The surface this nanobody covers is a helical stretch of a divergent AAA domain protein from Coriobacteriia, together with the strands and loops beside it. Glutamates and arginines surround a few nonpolar side chains here.

Target sequence: MQLPLDNNDPGFFAEADENQYFDRKSARLNPKETARHICAFANASGGKLVIGIEDDGTVTGFKRGGARSIEEFEQAALAGCEPVPEVHPARIPVTNSRGEDDRILVLEISPSSGHVISRRSDKAVFLR

Starting nanobody: EVQLVESGGGLVQAGGSLRLSCVASGITVEDYALAWYRQPPGNERDWVATIREGRTLYADSVKGRFTVSRDNAKNTLYLQMNSLEPEDTATYYCWDLDNKIWGQGTLVTVSS

Every structure is a model, and every verdict on binding is a prediction drawn from a modelled interface, with nothing measured. Residues are numbered sequentially along each chain, without an antibody scheme.

At the start, the binder's Tyr37 hydrogen-bonds to the target's Glu74 and Gln75, and its Glu44 pairs with the target's Arg91 and Arg103. CDR2 lies against the target's Leu78, and CDR3 against the helix around Gln75. Each candidate is built on the current lead and compared with it. Mutated residues are always the binder's.

## Methionine and threonine

We begin with methionine in place of Leu57 in CDR2 and threonine in place of Trp95 in CDR3. The candidate ranks far lower, with no reliable pose. Leu57 only grazes the target's Leu78, whereas Trp95 rests on its Glu71, Glu72 and Gln75. Losing that broad ring is the likelier cause, though the mutations come together.

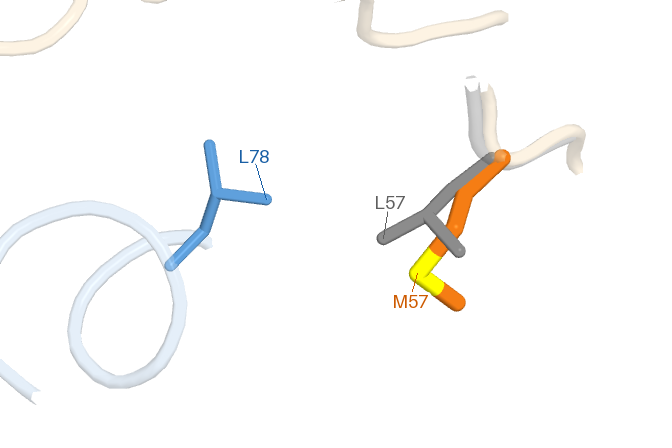
Methionine in place of Leu57, overlaid on the earlier pose near the target's Leu78, with the old side chain gray, the new one orange and the target blue. Only one of the repeated predictions is pictured each time, with dashes for its possible hydrogen bonds; the text goes by what most predictions agree on, which may be fewer bonds.

## Two positions in CDR3

Next come isoleucine in place of Leu97 and leucine in place of Lys100. The calculation favors the pair, which becomes the current lead. Position 97 still meets the target's Gln75, and position 100 its Glu72, while the binder's Glu44 stops packing against the target's Arg103. These contacts do not explain the gain.

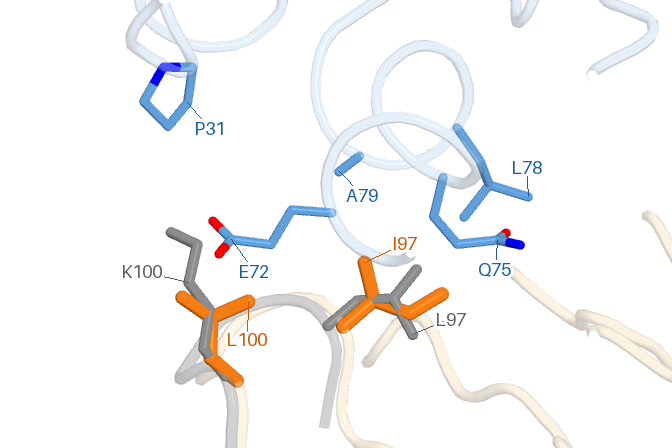
Isoleucine in place of Leu97 and leucine in place of Lys100, with the target's Glu72 and Gln75.

## Three positions in CDR2

Now take valine in place of Thr50, tryptophan in place of Arg52 and tyrosine in place of Arg55. This scores far below the lead, and no dependable pose emerges. The old side chains hydrogen-bond, respectively, to the target's Gln75 and the backbones of its Leu78 and Val84. Giving up those polar links together may be too costly.

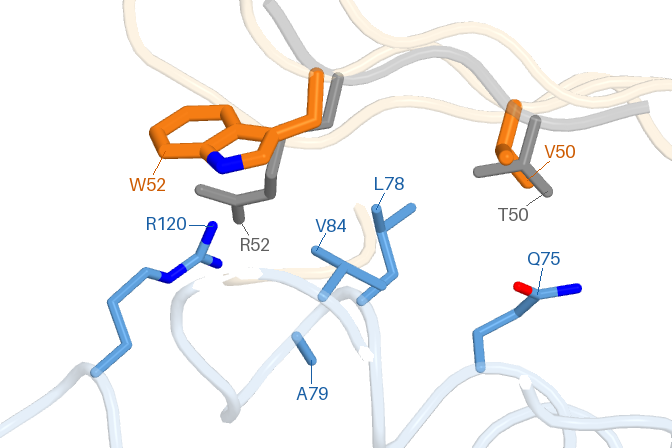
Valine in place of Thr50 and tryptophan in place of Arg52, near the target's Gln75, Leu78 and Arg120.

## An acid and two rings

With aspartate in place of Thr50, tyrosine in place of Arg52 and histidine in place of Ile97, the candidate is strongly disfavored. Its placement is uncertain too. All three original residues touch the target's Gln75 or Leu78, so the blame cannot be divided.

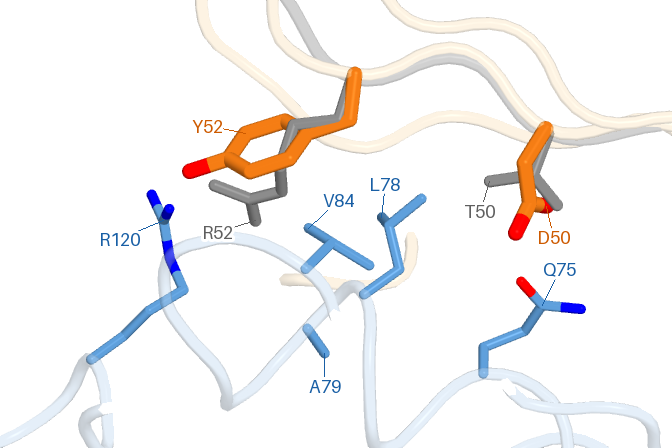
Aspartate in place of Thr50 and tyrosine in place of Arg52, overlaid on the earlier pose near the target's Gln75 and Leu78.

## Asparagine and arginine in CDR3

Asparagine in place of Trp95, with arginine in place of Leu100, ranks much lower. Asn95 hydrogen-bonds to the target's Gln75 but gives up the ring's packing along the helix. Arg100 touches the target's Pro31 and Glu72, yet approaches its positively charged Arg68. Either lost packing or repulsion could contribute.

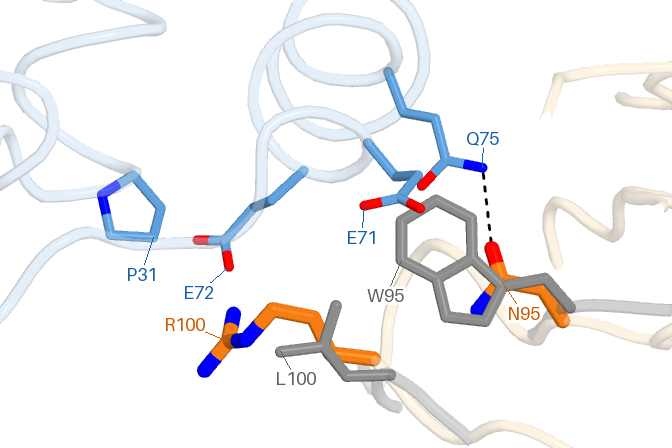
Asparagine in place of Trp95 and arginine in place of Leu100, beside the target's Glu71, Glu72 and Gln75.

## Charges in CDR1 and CDR2

Here we have lysine in place of Glu30, glycine in place of Glu53 and arginine in place of Leu57. The candidate scores above the lead and replaces it. Position 30 has no lasting contact either way. Gly53 removes a negative charge near the target's Glu82, and Arg57 leaves its Leu78 to brush Glu86, while the binder's Ala33 now meets Leu78. A more positive binder plausibly suits this acidic area, but no mutation is isolated.

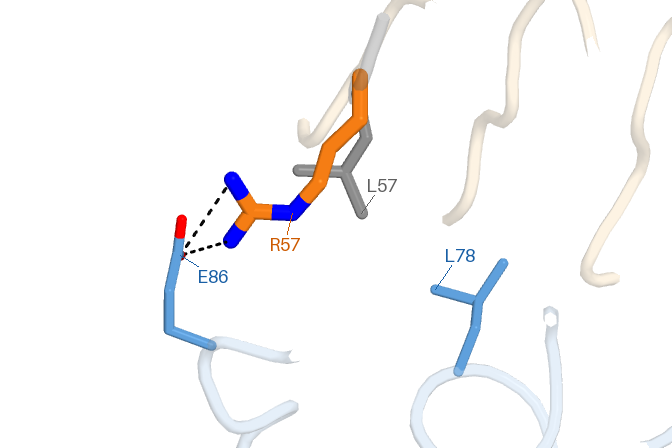
Arginine in place of Leu57, with the target's Leu78 and Glu86.

## A hydroxyl at position 97

Threonine in place of Ile97 is disfavored by the calculation. It still touches the target's Gln75, but the binder's Trp95 loses its packing along the helix. The larger, nonpolar isoleucine may help seat that ring.

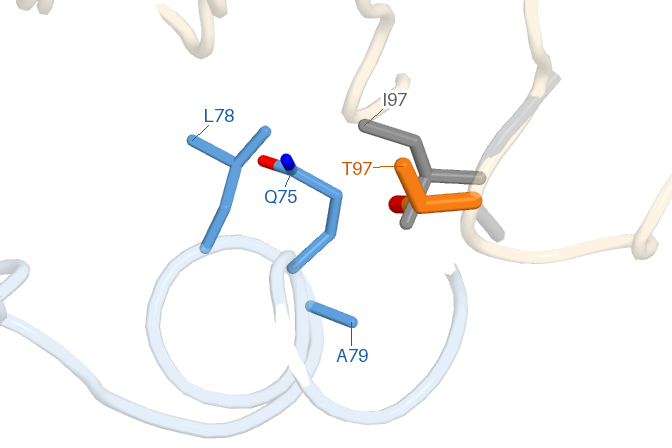
Threonine in place of Ile97, near the target's Gln75, Leu78 and Ala79.

## One methyl group at position 50

Serine in place of Thr50 ranks higher and is carried forward. In the preceding lead, threonine only leans on the target's Leu78, whereas serine hydrogen-bonds to its Gln75. The binder's Trp47 also settles against the target's Gln75 and Pro89, and Arg52 gains a bond to the target's Ala79 backbone. Dropping a methyl group seems to allow a closer fit.

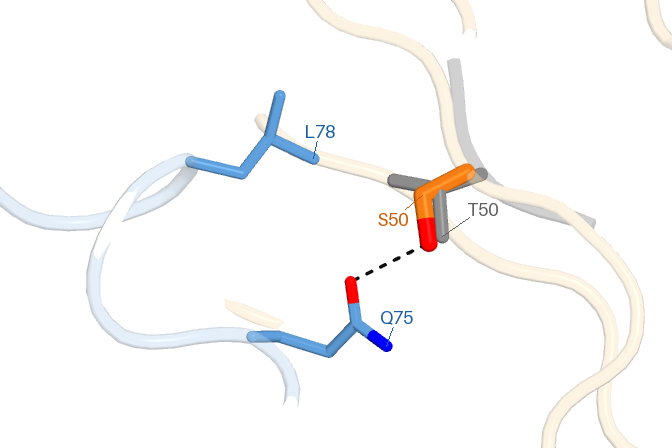
Serine in place of Thr50, with the target's Gln75 and Leu78.

## A pair of arginines

What about arginine in place of both Asp98 and Leu100? The candidate scores well below the lead. Asp98 skims the target's Ala79, while Arg98 finds no steady partner. Arg100 forms a salt bridge with the target's Glu72 but again nears its Arg68. The binder's Arg52 shifts from the target's Ala79 toward Cys81 and Glu82. New charge pairs do not guarantee a better prediction.

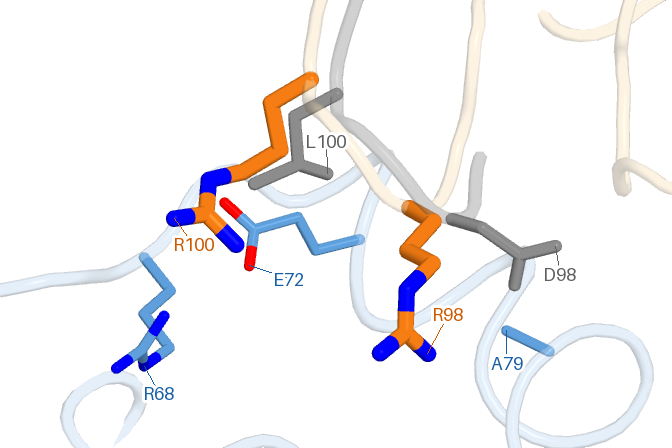
Arginine in place of Asp98 and Leu100, with the target's Arg68, Glu72 and Ala79.

## Alanine, asparagine and tyrosine

Combining alanine in place of Arg52, asparagine in place of Asp98 and tyrosine in place of Leu100 gives a far lower rank. Asn98 remains marginal, and Tyr100 touches the target's Pro31 as well as Glu72. Ala52 still meets the target's Leu78 but cannot make arginine's bonds to the Leu78 and Ala79 backbone, a plausible source of the drop.

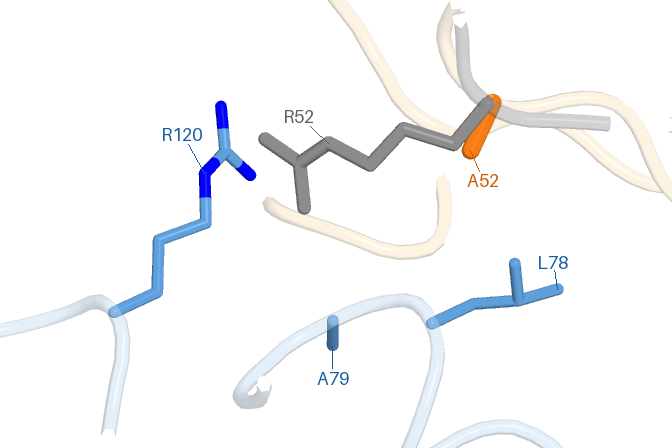
Alanine in place of Arg52, near the target's Leu78, Ala79 and Arg120.

## An amide at position 57

Glutamine in place of Arg57 ranks about level, so the lead stays. Arginine by now hydrogen-bonds to the backbone of the target's Val87, while glutamine only brushes that residue and its neighbors. Neither the bond nor the charge appears essential.

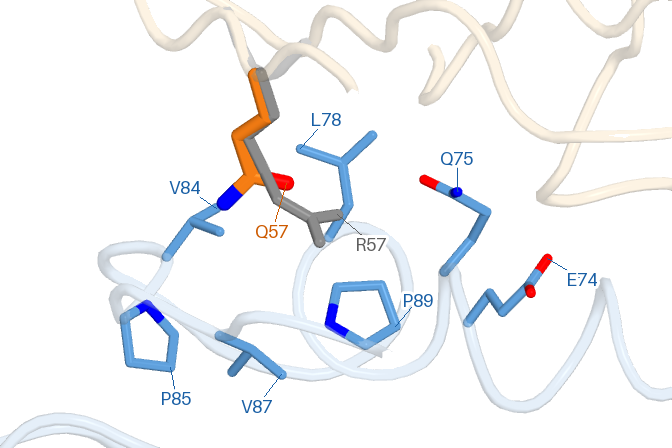
Glutamine in place of Arg57, near the target's Leu78, Val84, Pro85 and Val87.

## Positions 50 and 100

Tryptophan in place of Ser50, alongside arginine in place of Leu100, scores below the lead. The ring reaches the target's Leu78 and Val84, but serine's bond to Gln75 disappears, as does the packing of the binder's Trp47. Arg100 nears the target's Arg68 again, so either mutation may be responsible.

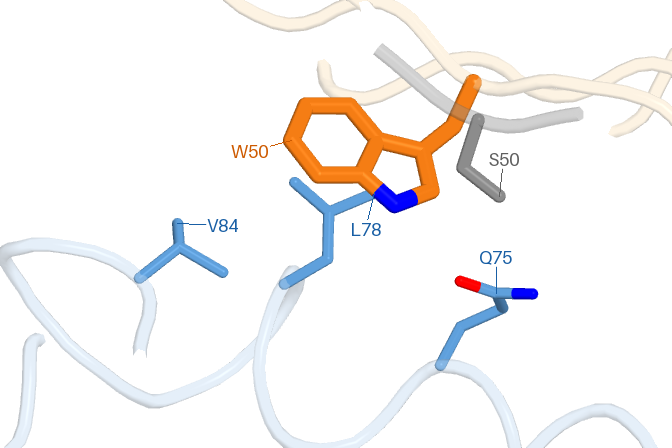
Tryptophan in place of Ser50, with the target's Gln75, Leu78 and Val84.

## A ring at position 52

On its own, tryptophan in place of Arg52 ranks lower. It lies against the target's Leu78 and Val84, but the backbone bonds vanish, and the binder's Ala33 and Trp47 lose contacts. Those bonds seem to outweigh any repulsion between Arg52 and the target's Arg120.

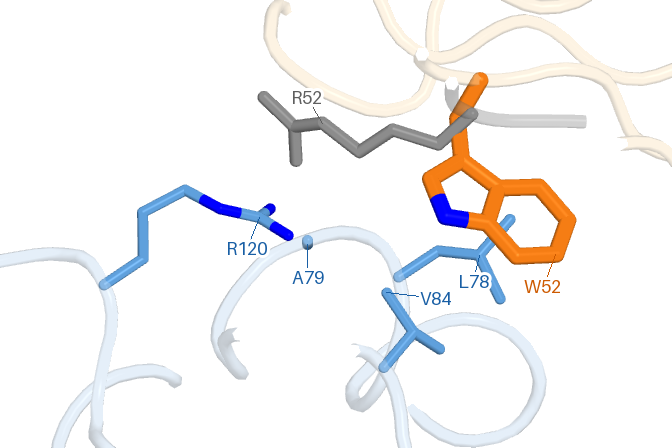
Tryptophan in place of Arg52, among the target's Leu78, Ala79, Val84 and Arg120.

## A short branch at position 52

The calculation heavily disfavors valine in place of Arg52. Valine keeps only the contact with the target's Leu78. It also lacks tryptophan's reach to Val84, which may explain the steeper fall.

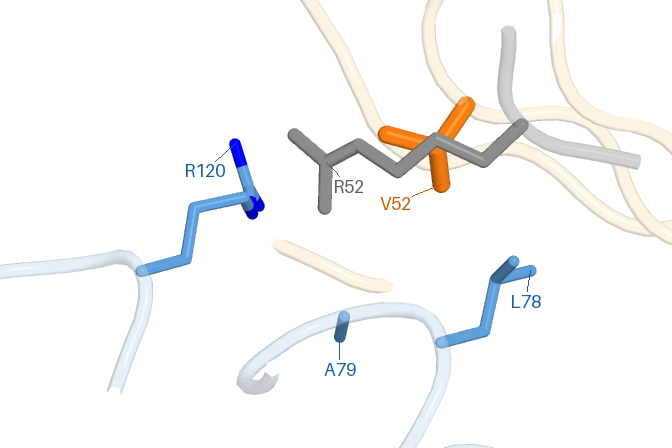
Valine in place of Arg52, near the target's Leu78, Ala79 and Arg120.

## Across the three loops

Consider proline in place of Ala33 in CDR1, serine in place of Arg52 and tyrosine in place of Leu100. Together they score far below the lead. Pro33, Ser52 and the binder's Asp98 all engage the target's Arg120, and Tyr100 stays on its Glu72. These contacts apparently cannot compensate for arginine's missing backbone bonds, though the other mutations may also cost something.

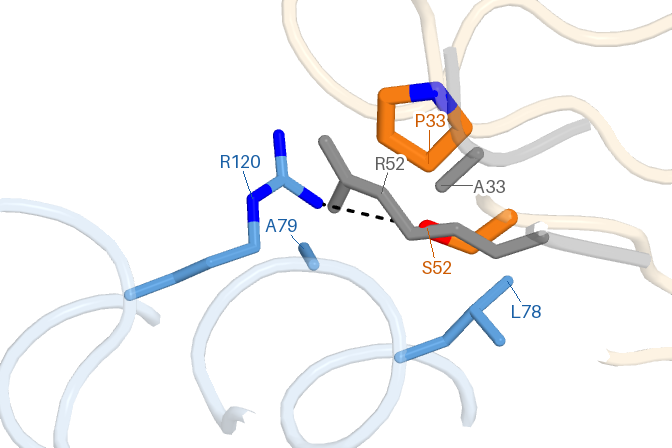
Serine in place of Arg52 and proline in place of Ala33, with the target's Leu78 and Arg120.

## Ring size at position 95

Phenylalanine in place of Trp95 ranks far lower. The smaller ring only grazes the target's Glu71 and Gln75 and misses Glu72. Being aromatic seems insufficient without tryptophan's breadth.

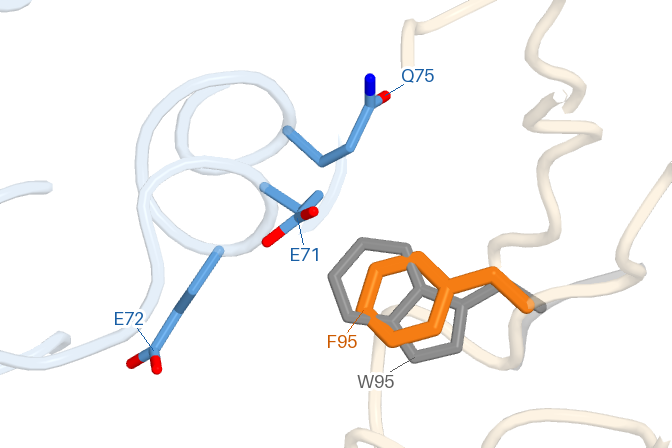
Phenylalanine in place of Trp95, beside the target's Glu71, Glu72 and Gln75.

## A branched chain at position 50

Isoleucine in place of Ser50 is strongly disfavored. It trades the bond to the target's Gln75 for packing on Leu78, and the contacts that the binder's Trp47 and Arg52 gained with serine disappear. This supports the idea that the position suits a small hydroxyl side chain.

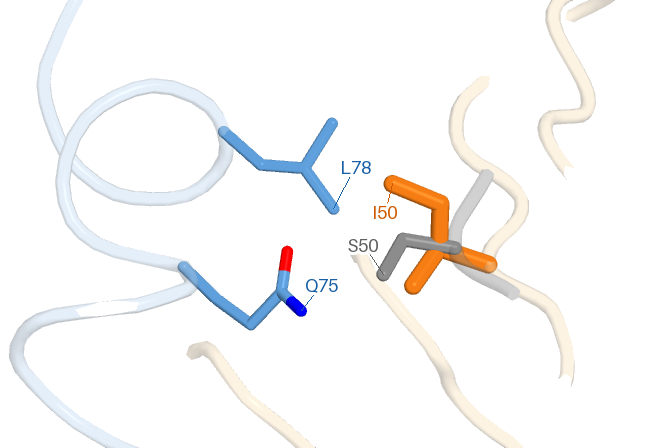
Isoleucine in place of Ser50, with the target's Gln75 and Leu78.

## Two rings and an acid

With phenylalanine in place of both Leu34 and Ser50, plus glutamate in place of Leu100, the candidate scores far below the lead. Position 34, in CDR1, loses its faint touch on the target's Leu78. Phe50 rests on the target's Leu78 and Ala79 without bonding to Gln75, and the binder's Arg52 loses its bond to the Leu78 backbone. Glu100 pairs with the target's Arg68 but approaches its Glu72, mirroring arginine's conflict.

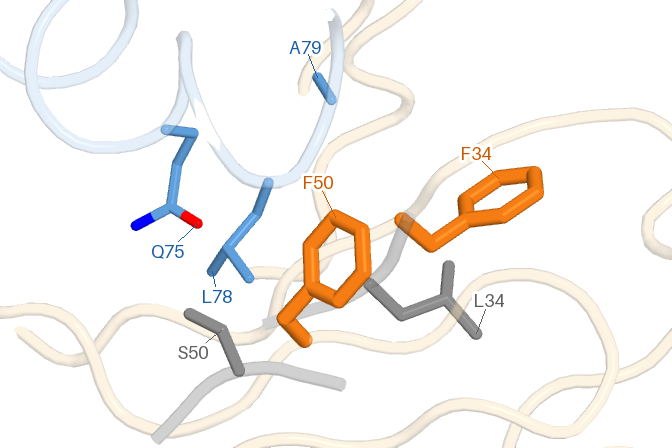
Phenylalanine in place of Ser50 and Leu34, near the target's Gln75, Leu78 and Ala79.

## What the predictions favor

The best design overall carries Lys30, Ser50, Gly53, Arg57, Ile97 and Leu100. It ranks far above the start, with a confidently predicted interface.

Final nanobody: EVQLVESGGGLVQAGGSLRLSCVASGITVKDYALAWYRQPPGNERDWVASIRGGRTRYADSVKGRFTVSRDNAKNTLYLQMNSLEPEDTATYYCWDIDNLIWGQGTLVTVSS

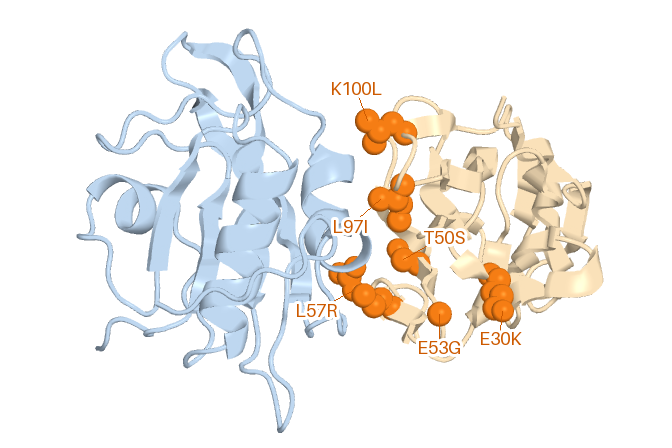
The final complex, with the target pale blue, the binder pale orange and side chains that differ from the start as orange spheres.

The predictions favor a binder that grips the target's helix from Glu71 to Ala79. That means a broad tryptophan at 95, a nonpolar isoleucine at 97, a small serine at 50 to bond with the target's Gln75, and arginine at 52 to reach the helix backbone. The framework adds Tyr37, Trp47 and Trp102, while its Glu44 and Asp46 pair with the target's Arg91, though none of these is varied.

Position 57 tolerates glutamine. Uncharged leucine appears to suit position 100, between the target's oppositely charged Arg68 and Glu72, although it is never tested alone. The calculations argue against bulk at 50, a smaller side chain at 95, threonine at 97, and trading the backbone bonds of Arg52 for nonpolar packing.